User: The target is the tail assembly chaperone from Nitunavirus: MSEEFIPLEDFEQEKTPEQREVEERQKQKKAIDRIVRGVNDVFEKNYKYEDLGWDFTVKIKMPNAIERGRIHATATRYLGGLFDFSNEYHRIVYTTLATLEVCGIDVPEELKAENLYHLDVAYKIGEDFIEWTQTFRV

The starting binder is a nanobody, numbered sequentially along its chain: QLQLVESGGGLVQAGGSMRLSCAASGFDLTYSLGWHRQAPGKQRELVAKIIGWMTFYDDSVKGRFTISRDNTKNTVYLQMNSLKVEDTAVYYCAASNFRRRDGPIYWGQGTQVTVSS

What is the site like?

Advisor: It is mostly helical, with hydrophobic and acidic patches. The binder's CDR1 lies against target E131, Q134 and T135, CDR2 reaches target E88, T95 and I130, and CDR3 meets the target's acidic cluster of E127, D128 and E131. All structures and binding changes here come from a model's assessment of each interface, not from measurement.

User: What do M54L, F56Y and R99Y do together?

Advisor: Predicted affinity decreases sharply. In the starting binder, M54 rests on target T95 and I130, F56 lies against target R91, and R99 forms salt bridges with the acidic cluster. Tyrosine cannot make those bridges, which may contribute, but the variant has no reliable pose to confirm it.

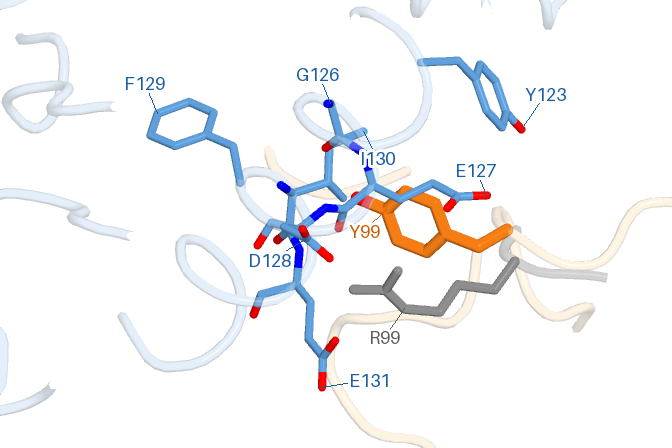
R99Y is overlaid on the earlier pose, with the old side chain gray, the new one orange and target residues, including E127, D128 and E131, blue. In every panel, a dashed line is a polar contact in that particular model; the text counts only contacts that most of the models share.

User: And M54L alone?

Advisor: M54L scores far below the starting design. Leucine keeps this CDR2 position hydrophobic but is branched, so it may fit less easily against target T95 and I130 in this particular binder. Its placement is uncertain.

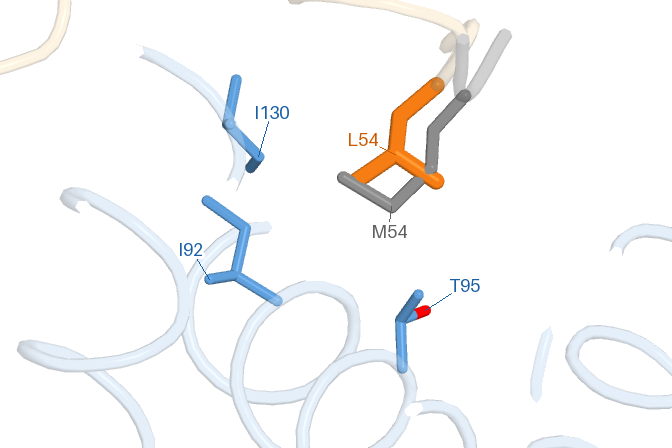
M54L is shown with target I92, T95 and I130.

User: What about T30S with M54L?

Advisor: The pair is predicted to diminish binding. Besides the CDR2 change, serine removes a methyl group from binder T30, which touches target E131 from CDR1. The drop is smaller than with M54L alone, but no dependable contacts explain why.

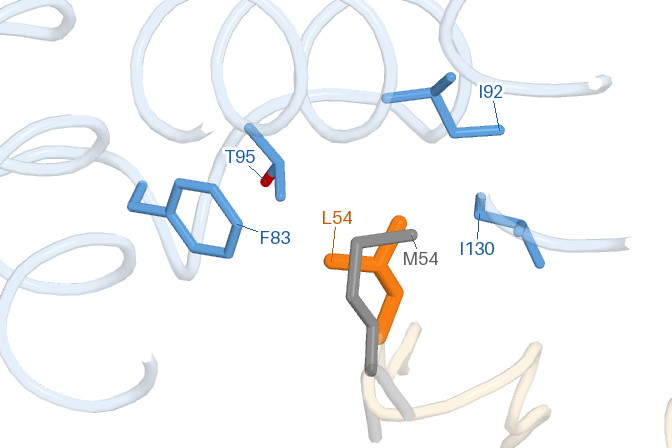
M54L appears beside target F83, I92, T95 and I130.

User: How do Y31N, F98I and R101S fare?

Advisor: This variant scores below the start. Binder Y31 only grazes target Q134, whereas in CDR3, F98 lies across target E127, I130 and E131, and R101 leans on target Y89 and Y123. Smaller side chains could give up that packing, though the new arrangement is unresolved.

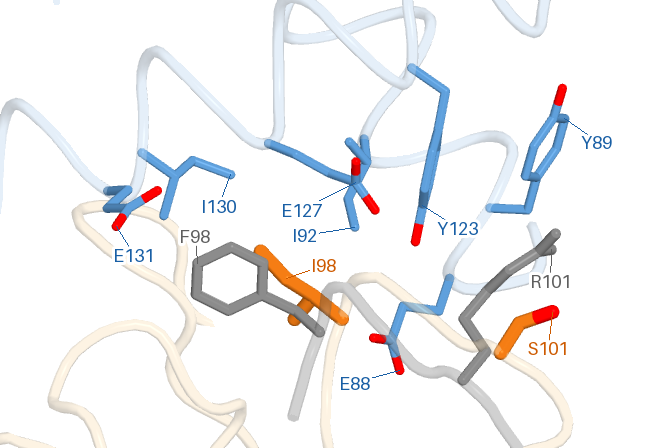
F98I and R101S are drawn with target residues including Y89, Y123, E127 and I130.

User: What happens with T30A and K49H?

Advisor: Together they decrease predicted affinity. Alanine offers target E131 less surface than threonine does, and histidine, shorter than lysine and mostly neutral, is unlikely to keep the salt bridge from binder K49 in CDR2 to target E88. Either could matter, as the model cannot place this variant reliably.

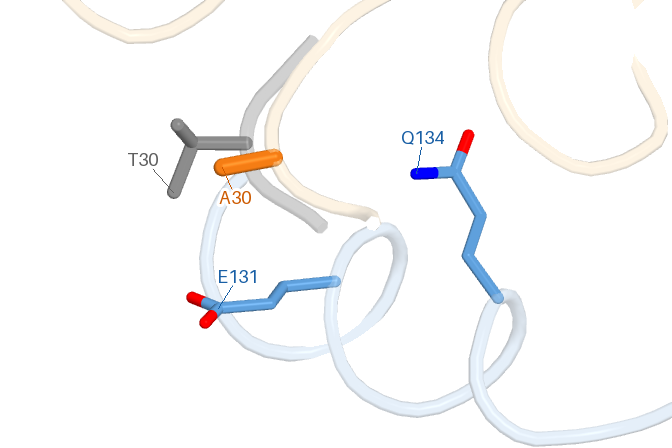
T30A is laid onto the earlier pose near target E131 and Q134.

User: And L29D with F98L?

Advisor: These replacements are predicted to diminish binding. Binder L29 in CDR1 nestles against target Q134 and T135. Aspartate would bring negative charge toward an already acidic helix, while leucine at 98 removes the ring covering target I130. Without a trustworthy pose, both explanations are inferences.

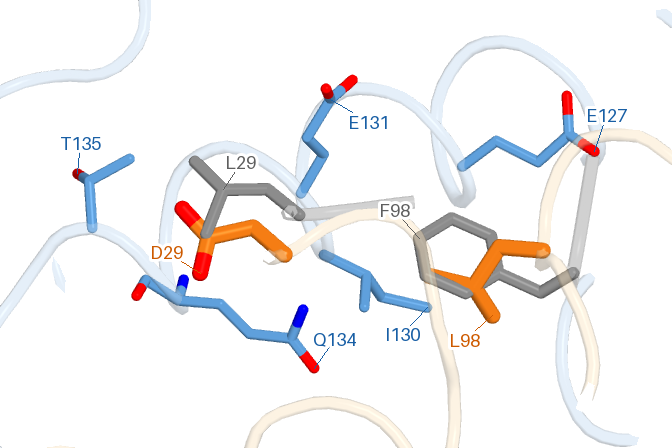
F98L and L29D are shown with target E127, I130, E131, Q134 and T135.

User: What about L29Y, T30K and F98W?

Advisor: The variant scores far below the start, which remains the working design. All three side chains grow where the binder already meets the target helix between E127 and T135. Crowding is plausible, but no clear pose emerges, and no single replacement can be blamed.

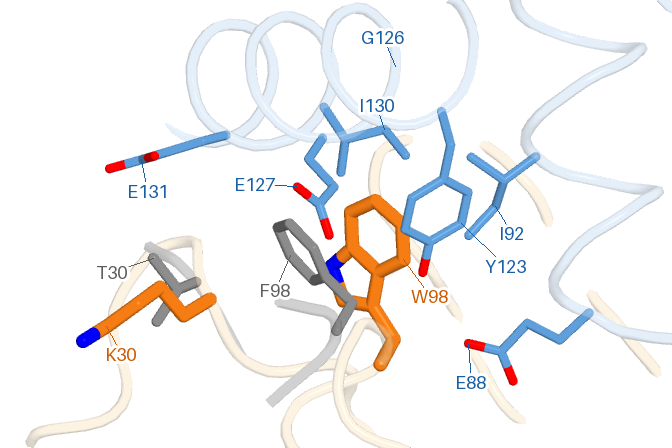
F98W and T30K are overlaid on the earlier pose, among target residues including E127, I130 and E131.

User: What do L29P and T30H do?

Advisor: They are predicted to boost binding, and this variant becomes the working design. Binder P29 keeps leucine's packing and its backbone hydrogen bond to target Q134, and also reaches target E131, which H30 only brushes. The pose shifts, and the backbone of binder Y31 gains a hydrogen bond to Q134. Proline may steady CDR1 in a suitable shape, although its effect is not separated from histidine's.

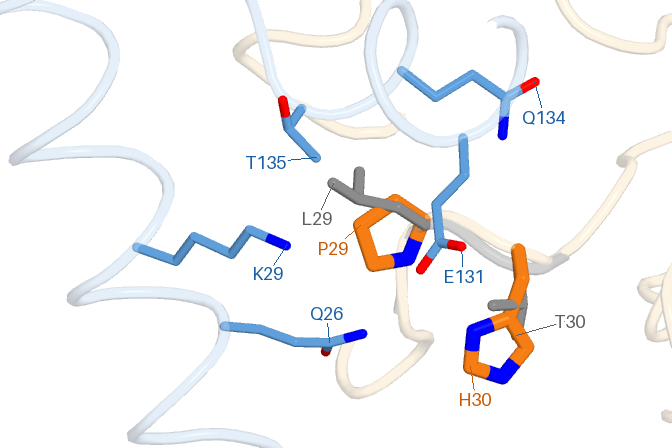
L29P and T30H appear near target E131, Q134 and T135, with the old binder laid onto the new pose.

User: How about Y31R, F56L and F98L?

Advisor: Predicted affinity decreases steeply from the working design. Three aromatic rings disappear, including those of binder F56, against target E88 and R91, and F98, against target E127, I130 and E131. Binder Y31 bonds through its backbone, so the other two losses seem likelier causes, but the variant's pose is uncertain.

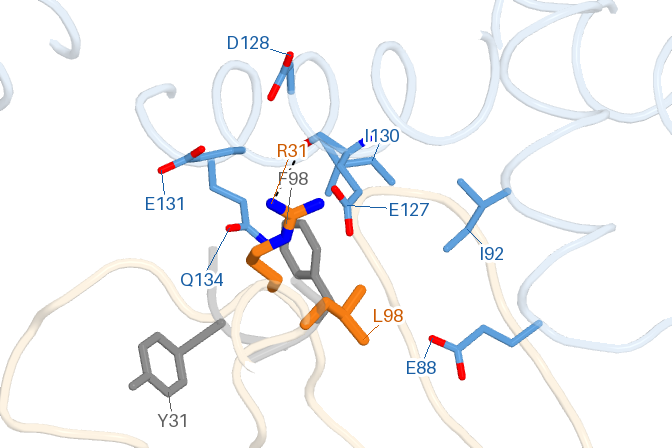
F98L and Y31R are drawn with target residues including I130, E131 and Q134.

User: And Y31L by itself?

Advisor: Y31L scores above the working design and is carried forward. Its backbone hydrogen bond to target Q134 persists, so the benefit appears indirect. As the pose shifts, binder F27 settles against target Q134, T135 and R137, while binder P29 loses target E131 and framework R69 loses its hydrogen bond to Q134.

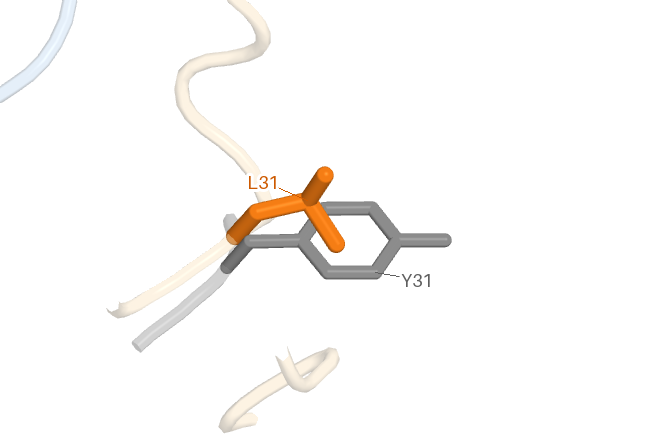
Y31L is shown with no target residue close enough to draw.

User: What comes of F27N, P29V and F98V?

Advisor: They are predicted to diminish binding greatly. Binder F27 and P29 both lie against target Q134 and T135, and F98 covers target I130. Losing two aromatic faces and proline's rigidity could loosen CDR1 and CDR3 together, though the new contacts cannot be assigned.

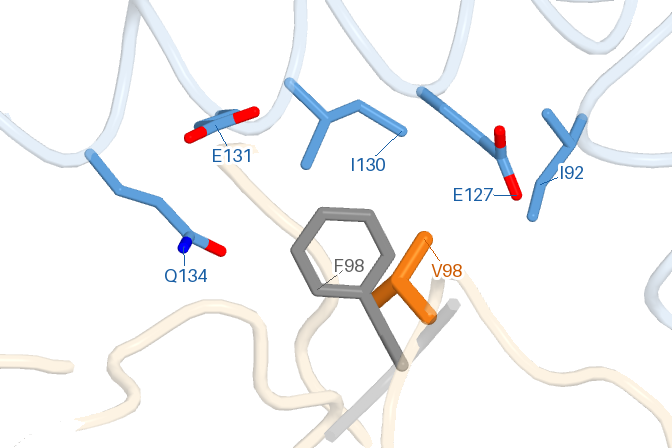
F98V appears with target I92, E127, I130, E131 and Q134.

User: What does I51H do?

Advisor: With I51H, predicted affinity decreases markedly. Binder I51 in CDR2 spans target E88 and I130, but histidine retains only I130. The binder shifts, separating its F27 from target R137 and its P29 from target Q134, despite new framework hydrogen bonds to Q134. A polar ring probably suits this spot less well than an aliphatic side chain.

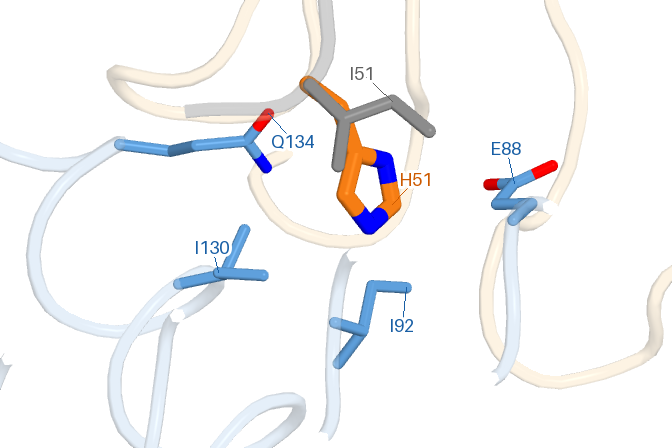
I51H is shown with target E88, I92, I130 and Q134.

User: And D28N, H30K and M54L?

Advisor: Predicted affinity increases, so all three enter the working design. Binder residue 28 has no stable target contact before or after. K30 turns histidine's hydrogen bond with target E131 into a salt bridge. L54 keeps methionine's current contacts with target I92 and T95 and trades R91 for F83, while binder I51 loses target E88. Charge pairing and hydrophobic packing may both help, but neither is isolated. Since M54L alone scores far below the start, its effect likely depends on the surrounding sequence and pose.

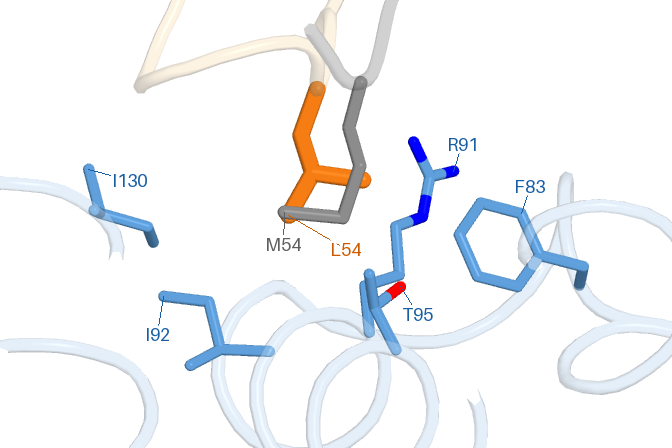
M54L is drawn with target F83, R91, I92, T95 and I130.

User: How do F27Y and K30V fare?

Advisor: This pair scores far below the working design. Binder F27, which now sits against target F5 and R34, gives way to a tyrosine that only skims target T135, R137 and V138 in a shifted pose. Valine still touches target E131 but cannot form the salt bridge. Either loss could account for the drop.

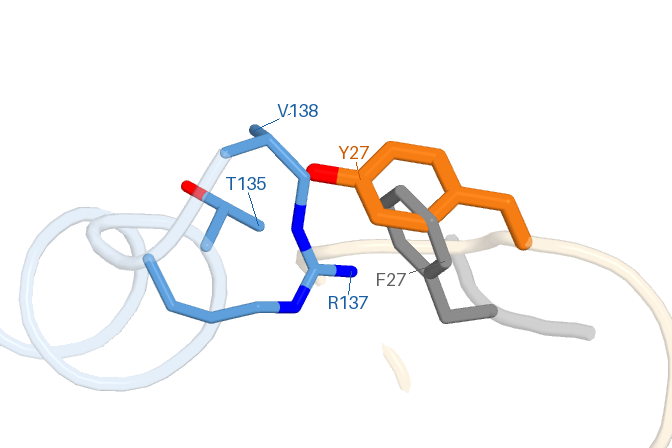
F27Y appears near target T135, R137 and V138, with the old binder laid onto the new pose.

User: What about L54K?

Advisor: L54K is predicted to diminish binding substantially. Binder L54 sits among target F83, I92 and T95, a largely nonpolar patch where burying lysine's charge would probably be costly. The model finds no convincing pose, and leucine stays.

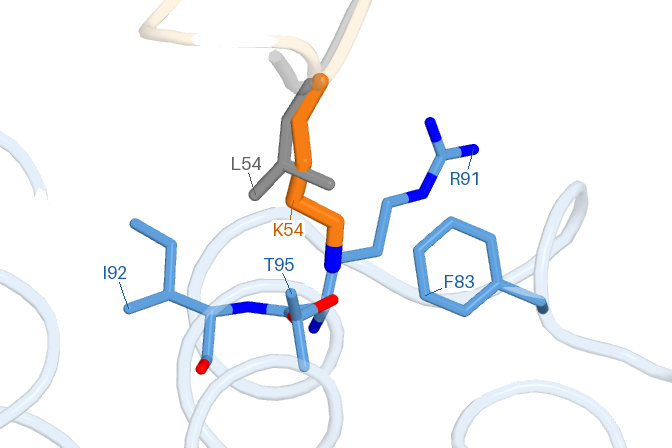
L54K is overlaid on the earlier pose beside target F83, R91, I92 and T95.

User: Which design comes out best overall?

Advisor: The working design with D28N, L29P, T30K, Y31L and M54L, which scores far above the start and has a confidently predicted interface: QLQLVESGGGLVQAGGSMRLSCAASGFNPKLSLGWHRQAPGKQRELVAKIIGWLTFYDDSVKGRFTISRDNTKNTVYLQMNSLKVEDTAVYYCAASNFRRRDGPIYWGQGTQVTVSS

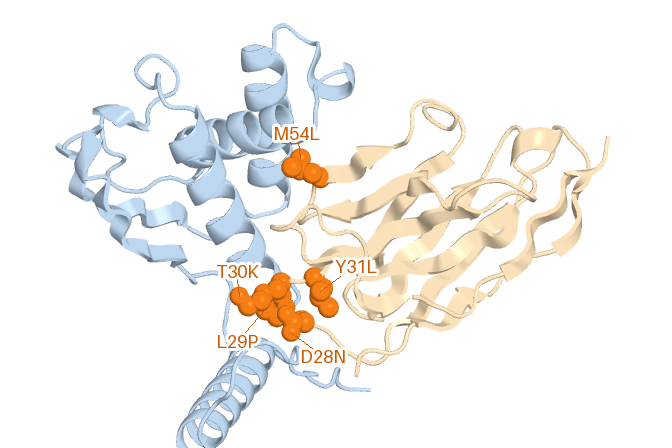
The whole final complex shows the target in pale blue and the binder in pale orange, with side chains that differ from the start as orange spheres.

User: What does this target want from a binder?

Advisor: The predictions favor backbone hydrogen bonds to target Q134 from binder P29, L31 and G52, with leucine preferred over tyrosine at 31. They also favor positive side chains facing the target's acids: binder K30 at E131, K49 at E88, and R99 at E127, D128 and E131. Packing comes from the binder's aromatic F27, W53, F56 and F98, its aliphatic I51 against target I130, and a hydrophobic residue at 54, where leucine is favored only alongside the altered CDR1.

The clearest things to avoid are histidine at 51 and lysine at 54. Removing the salt bridges or replacing F27, F56 or F98 also looks unfavorable, though that evidence comes only from combined replacements.